Side-chain swaps in a minibinder against tRNA 4-demethylwyosine synthase

The target is S-adenosyl-L-methionine-dependent tRNA 4-demethylwyosine synthase from Methanomicrobiales.

Target sequence: MIDLLTREGFSTFLVTNGTRPDVVARCRPFQTYVSLTAPDNETYRKVCRPMEDTWEAIQQSLSLLGSRRSAIRVTLVRGYNDFSPDAYARMIQDSGASFVEVKGYMFLGYSRKRLERGNMPSFAHVKEFAEKIAAACDYEARDENPASRVVCLERIR

Starting binder sequence: RTFDEDEVLVSQRSSDGSHELGVFPDEDDPDGILDVVRVIDDTGTELAEFKNMDFVDVDLIYRNGQFYLKAIIYDRSAGDNVLRIYRIPLSN

Predicted complex (target, then binder):
Amino acid sequence: MIDLLTREGFSTFLVTNGTRPDVVARCRPFQTYVSLTAPDNETYRKVCRPMEDTWEAIQQSLSLLGSRRSAIRVTLVRGYNDFSPDAYARMIQDSGASFVEVKGYMFLGYSRKRLERGNMPSFAHVKEFAEKIAAACDYEARDENPASRVVCLERIR
Amino acid sequence: RTFDEDEVLVSQRSSDGSHELGVFPDEDDPDGILDVVRVIDDTGTELAEFKNMDFVDVDLIYRNGQFYLKAIIYDRSAGDNVLRIYRIPLSN
């Protein structure tokens, strides 16, 4: 799986919801993506519906990103977690992650049972939110893809 | 050619217009939660079909002269998401 990507000349990736900081700590030399889908624990519990209170585990996973090539994936769900860009910015800044992907929720898969097409933000909404995050921390917009509704921020050295 | 807007859930067209990715409900899934991802060229010829996966996110990407599907898929055995990248075959 990850080994196949390496053999085919692709970069290896760890993509995680961040609930296992022990896994994040021992997996090297991955480019690491940690999902961040809420500005606070109350929103996290509402949007992600974790079986256990895993907010602190996610914060610990974020704290590991500054020492490696890493990205935080912020998936915006219109009307659910697309608030408080300053709170996202603080967690992003404290993590030291190399990059941030701010992207719109995509209406597919199991989420279609609990969300609606209207919960997909437009690219304009995603871009505006990414700009508010960047304005509140030491990150800068470096790339975007309107078709997939994503903006990539990079840490300013 | 493009996917029918009445049938597709989500679509993405490449910036040069040469490829389009579309997501459709899997009509064979009795639980109604799985999707089918299709990629077509600008003539409407299907280049690839991806199914039987718990898709969380999909992107059509271009790198080094090739198109790829970048997919985030929920892996139930791992209890977490995984990233998979598939090369899109060329049209004949």

All structures and outcomes described here are computed predictions, not experimental measurements.

The first step makes the swap Val58→Trp in binder strand 5. Against the parent, meaning the best design so far, the variant loses heavily on predicted affinity. Valine only grazes target Met106 and Leu108, and with tryptophan no reliable binding pose emerges. Light contact apparently does not imply room for a large ring.

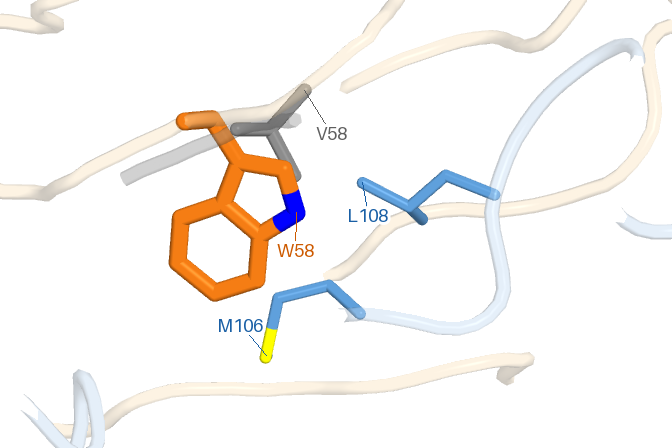
Val58→Trp near target Met106 and Leu108, with the old side chain gray, the new one orange and target residues blue. Each close-up shows one of several predicted models, with close polar atoms joined by dashes; some don't hold up in repeat predictions, and the text doesn't count them.

After Val23→Phe in strand 2, the binder is predicted to bind far more loosely. The parent's valine rests against target Leu108, whereas the variant cannot be placed with confidence. Phenylalanine probably crowds a spot that a small branched side chain already fills.

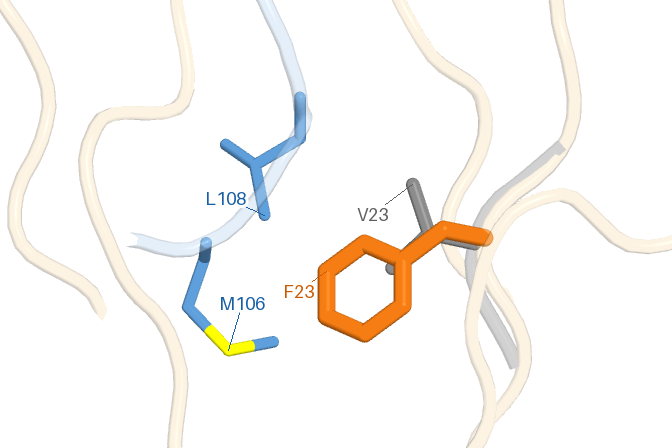
Val23→Phe beside target Met106 and Leu108.

With Phe55→Ile in a binder loop, the modelled interface is likely worse than the parent's. Phenylalanine brushes target Leu108 and Gly109, while isoleucine packs against Leu108, as binder Leu9 and Val10 now do. However, binder Asp35 leaves that leucine, and Asp59 loses its salt bridge to target Lys103. Such losses may outweigh the added packing.

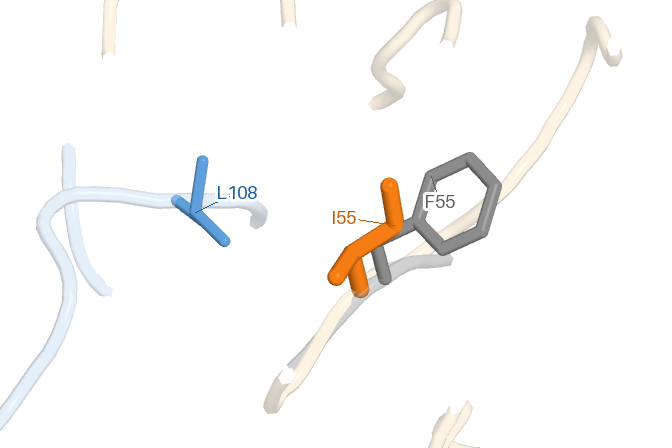
Phe55→Ile beside target Leu108.

Against the parent, Asp35→Tyr in strand 3 loses by a wide margin on predicted affinity. The aspartate lies against target Leu108, hydrogen-bonds to the Gly109 backbone and forms a salt bridge with Arg112. Tyrosine gives no dependable pose, plausibly because a bulky, neutral ring cannot replace a compact carboxylate in this network.

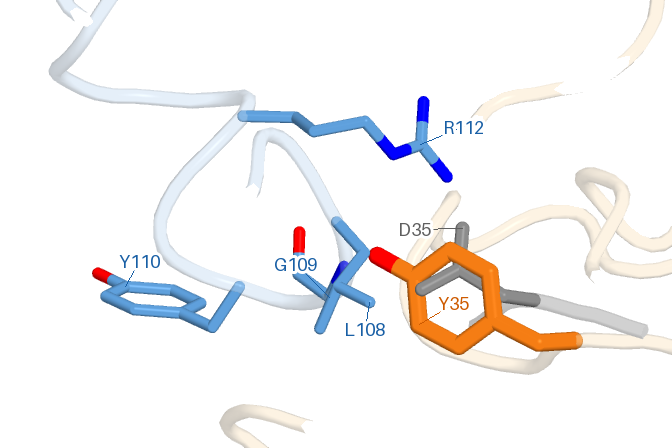
Asp35→Tyr laid onto the parent's pose, with target Leu108, Gly109, Tyr110 and Arg112.

After Asp57→Leu in strand 5, binding is expected to be much weaker. Binder Asp57 forms salt bridges with target Arg73 and Lys103, and the leucine variant finds no convincing placement. Since leucine has a similar branched shape, the missing negative charge is the likely cause.

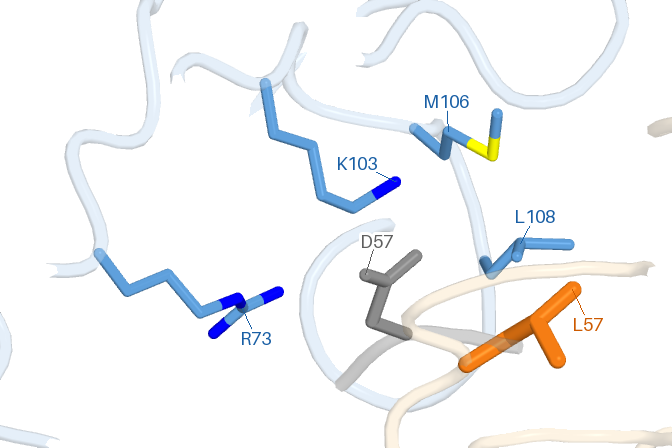
Asp57→Leu with target Arg73, Lys103, Met106 and Leu108.

The computed interface for Pro25→Trp, in strand 2, is likely worse than the parent's. Proline scarcely reaches target Arg112, whereas tryptophan spreads over Phe107, Leu108 and Arg112. The binder shifts, however: its Leu9 lets go of target Arg112 and Arg117, and its Val10 leaves target Met120. The ring seems to gain its contacts at the expense of others.

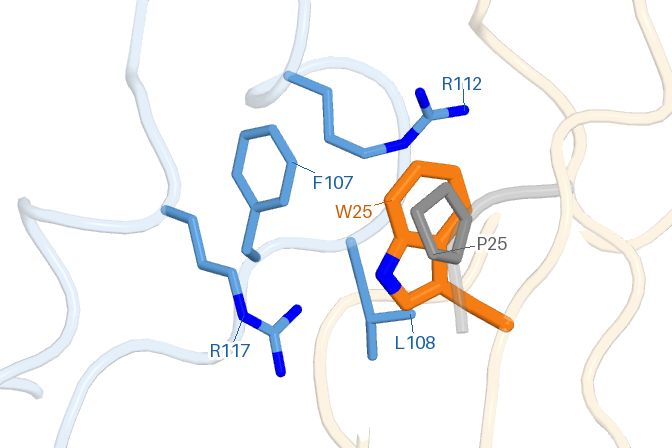
Pro25→Trp with target Phe107, Leu108, Arg112 and Arg117, the parent laid onto the new pose.

The next step combines Gln12→Asn, Val23→Thr and Leu60→Glu, in strands 1, 2 and 5, and loses to the parent on predicted affinity. The shorter asparagine gives up glutamine's packing against target Ala147 and Ser148. Threonine still meets target Leu108, though with a more polar surface, and glutamate, like leucine, hardly reaches target Asn145. The loss cannot be assigned to any one swap.

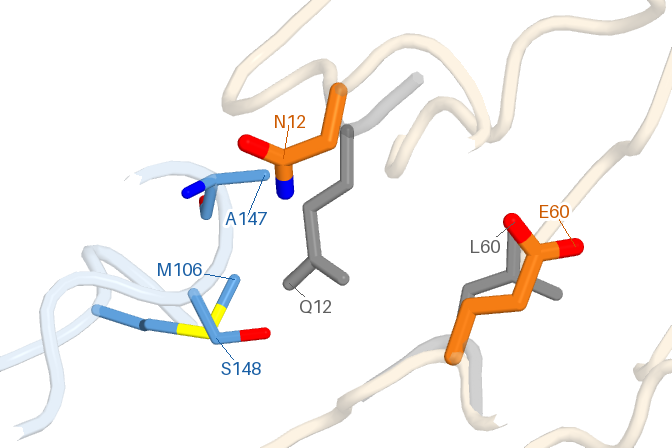
Gln12→Asn and Leu60→Glu with target Met106, Ala147 and Ser148.

After Leu83→Gly in strand 7, the binder is predicted to bind about as before. Leucine's packing against target Phe13 and Val15 gives way to a hydrogen bond between the glycine and Phe13 backbones. Binder Lys70 and Asn81 take up contact with those two target residues, which may compensate. The swap is not kept, so the starting design remains the parent.

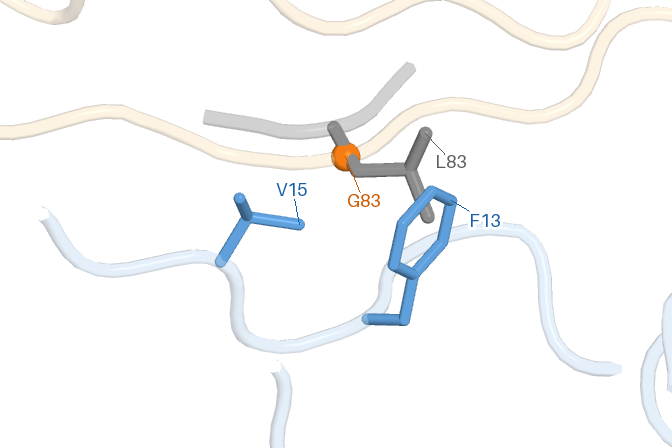
Leu83→Gly beside target Phe13 and Val15.

With Gln12→Leu, Val56→Glu and Gly79→Ser, in strands 1, 5 and 7, the modelled interface is likely better than the parent's. The serine's backbone hydrogen-bonds to target Asn17, which glycine only skimmed. Yet leucine merely grazes target Met106 and Ala147, glutamate stays at the fringe of target Leu108, and binder Asp59 loses its salt bridge to target Lys103. These contacts do not clearly explain the gain, and no swap is tested alone. All three pass into the new parent.

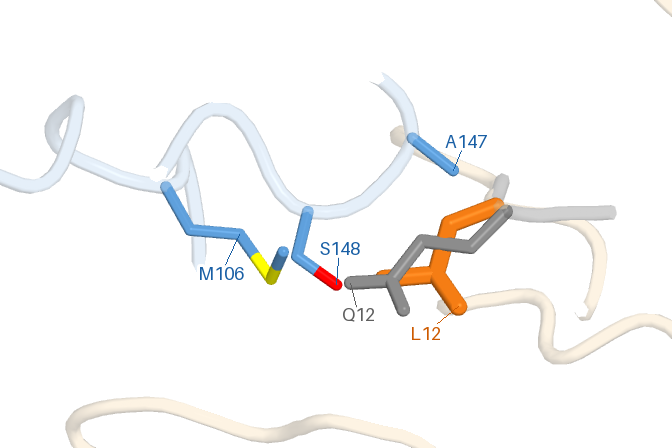
Gln12→Leu with target Met106, Ala147 and Ser148.

Against this parent, a variant with Glu56→Leu and Asp59→Asn in strand 5 and Lys70→Tyr in strand 6 loses heavily on predicted affinity. In the parent, Asp59 hydrogen-bonds to target Ser148, while Glu56 and Lys70 lightly touch target Leu108 and Glu101, respectively. The variant has no trustworthy pose. Removing two acids from a strand facing target Arg73 and Lys103 may be costly, although the tyrosine could also be responsible.

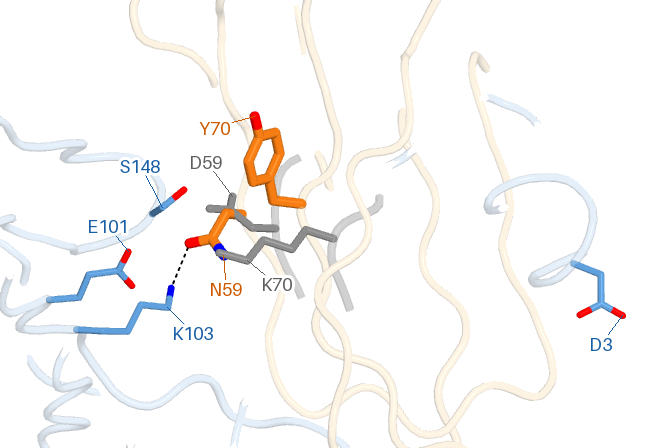
Asp59→Asn and Lys70→Tyr with target Asp3, Glu101, Lys103 and Ser148.

After Phe55→Val in a loop, Lys70→Asn in strand 6 and Ile85→Val in strand 7, the binder is expected to bind far more loosely. Its Val55 packs against target Leu108, Asn70 has no lasting partner, and residue 85 moves from target Leu5 to pair with the backbone of target Phe13. In this shifted pose, binder Glu56 gains a salt bridge to target Arg73, but Asp35 and Asp57 lose their packing against target Leu108 and Lys103. Disturbing these anchors may matter most, whichever swap causes it.

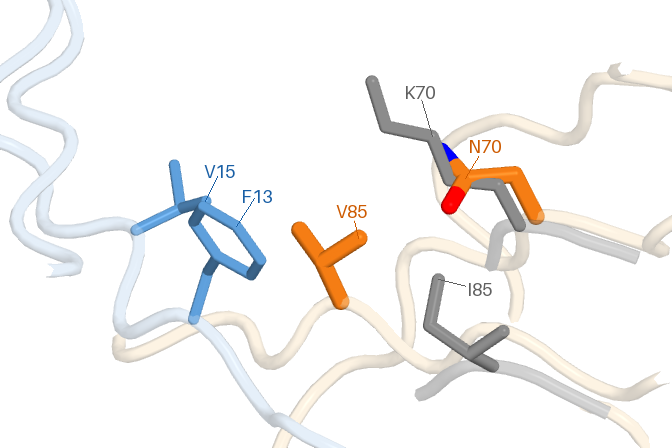
Ile85→Val and Lys70→Asn with target Phe13 and Val15, the parent laid onto the new pose.

The computed interface for Asp35→Glu, in strand 3, is likely worse than the parent's. Glutamate keeps the contacts with target Leu108, Gly109 and Arg112, but the backbones of binder Leu34 and Ser79 lose their hydrogen bonds to target Arg112 and Asn17. Accommodating one extra methylene appears to strain the interface elsewhere.

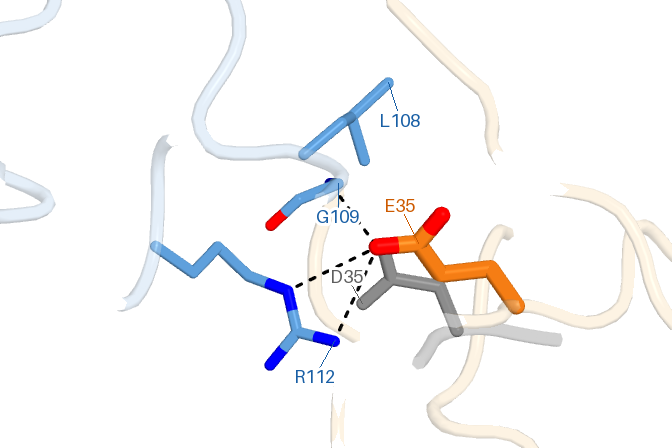
Asp35→Glu with target Leu108, Gly109 and Arg112.

Against the parent, Val10→Ser in strand 1 wins on predicted affinity. Serine retains valine's packing against target Met106, Phe107 and Met120 and adds a hydrogen bond to the Phe107 backbone. Binder Phe55 and Val58 also settle onto target Leu108. A small hydroxyl probably suits this site because even a hydrophobic loop offers polar backbone groups. The swap is carried forward.

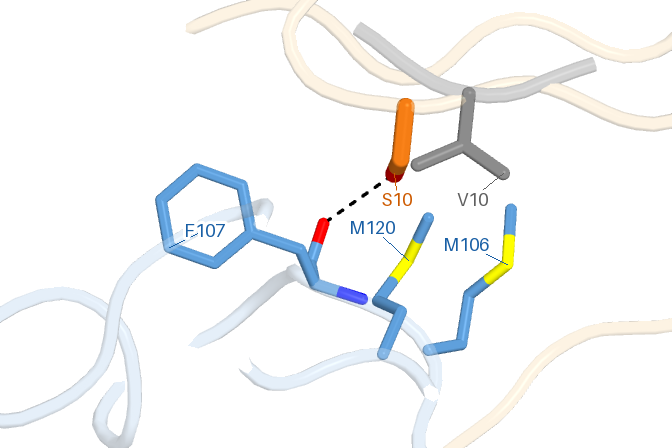
Val10→Ser with target Met106, Phe107 and Met120.

After Leu12→Trp in strand 1, binding is predicted to be much weaker. Tryptophan keeps leucine's contact with target Met106 and extends to Ala147. Meanwhile, binder Ser10 and Val58 come away from Met106, and Phe55 from target Leu108. The large ring may act as a wedge, holding other side chains off the target loop.

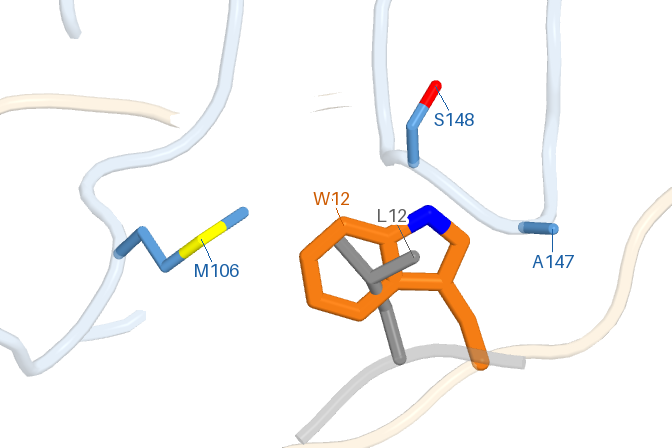
Leu12→Trp with target Met106, Ala147 and Ser148.

With Gly32→Asp in a binder loop, the modelled interface is likely better than the parent's. Glycine makes only glancing contact with target Arg112 and Lys113, whereas aspartate lies against Arg112 and forms a salt bridge with it. Elsewhere, binder Ile85 gains a backbone hydrogen bond to target Thr6, while Asp80 loses contacts with target Thr16 and Asn17. Another acid beside this basic loop plausibly explains the gain, and the swap joins the parent.

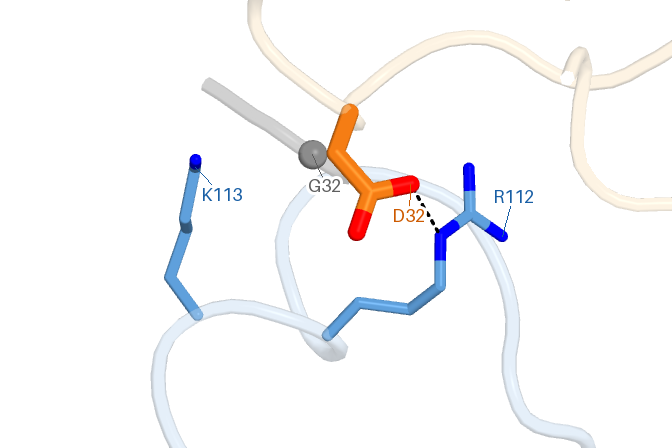
Gly32→Asp with target Arg112 and Lys113, the previous parent laid onto the new pose.

Repeated on this parent, Asp35→Glu loses by a wide margin on predicted affinity. Glutamate again preserves the contacts with target Leu108, Gly109 and Arg112, but now the pose shifts. Binder Glu5 loses its backbone hydrogen bond to target Arg117, and binder Leu9 leaves target Met106. Both glutamate variants suggest that length matters here even when charge is conserved.

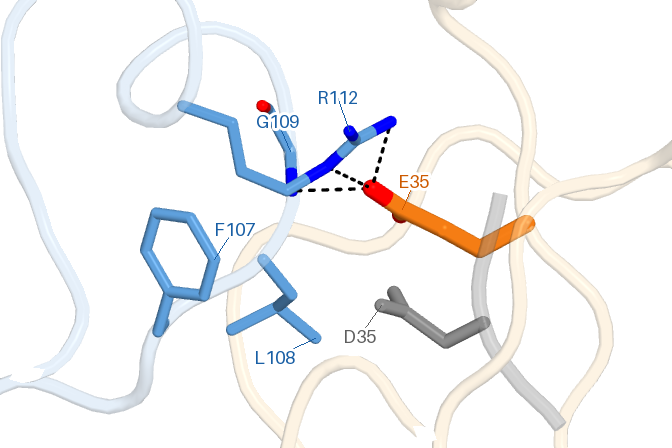
Asp35→Glu with target Phe107, Leu108, Gly109 and Arg112.

The best design overall carries Val10→Ser, Gln12→Leu, Gly32→Asp, Val56→Glu and Gly79→Ser. It is predicted to bind far better than the starting design, and its interface is modelled with confidence.

Final binder sequence: RTFDEDEVLSSLRSSDGSHELGVFPDEDDPDDILDVVRVIDDTGTELAEFKNMDFEDVDLIYRNGQFYLKAIIYDRSASDNVLRIYRIPLSN

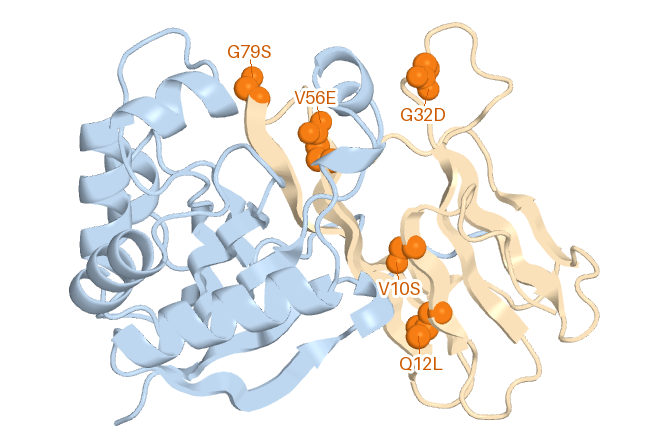
The whole final complex, with the target pale blue, the binder pale orange and side chains that differ from the start as orange spheres.

The predictions favor a binder that brings acids to two basic patches on this target. Binder Asp32 and Asp35 pair with target Arg112, and position 35 prefers aspartate to both glutamate and tyrosine. Binder Asp57 and Asp59 pair with target Arg73 and Lys103. The evidence is firmer for Asp57, since Asp59 is changed only alongside other residues.

Around the hydrophobic target stretch from Met106 to Leu108, the predictions mostly favor modest side chains: valine at binder positions 23 and 58, proline at 25 and serine at 10. In the final model that serine hydrogen-bonds to the backbone of target Ala147 instead of Phe107, so its exact partner is uncertain. Leucine is preferred to tryptophan at binder position 12, while position 55 does better with phenylalanine than with isoleucine. Farther along the binder, Ile85 and Arg87 pair backbone to backbone with target Leu5 and Asp3, although no step isolates their contribution.

The changes to avoid, by these predictions, are new aromatic rings at binder positions 12, 23, 25 and 58, and replacement of the aspartates at 35 and 57. A swap that adds contacts of its own can still lower predicted affinity, so each must be judged by what happens across the whole interface.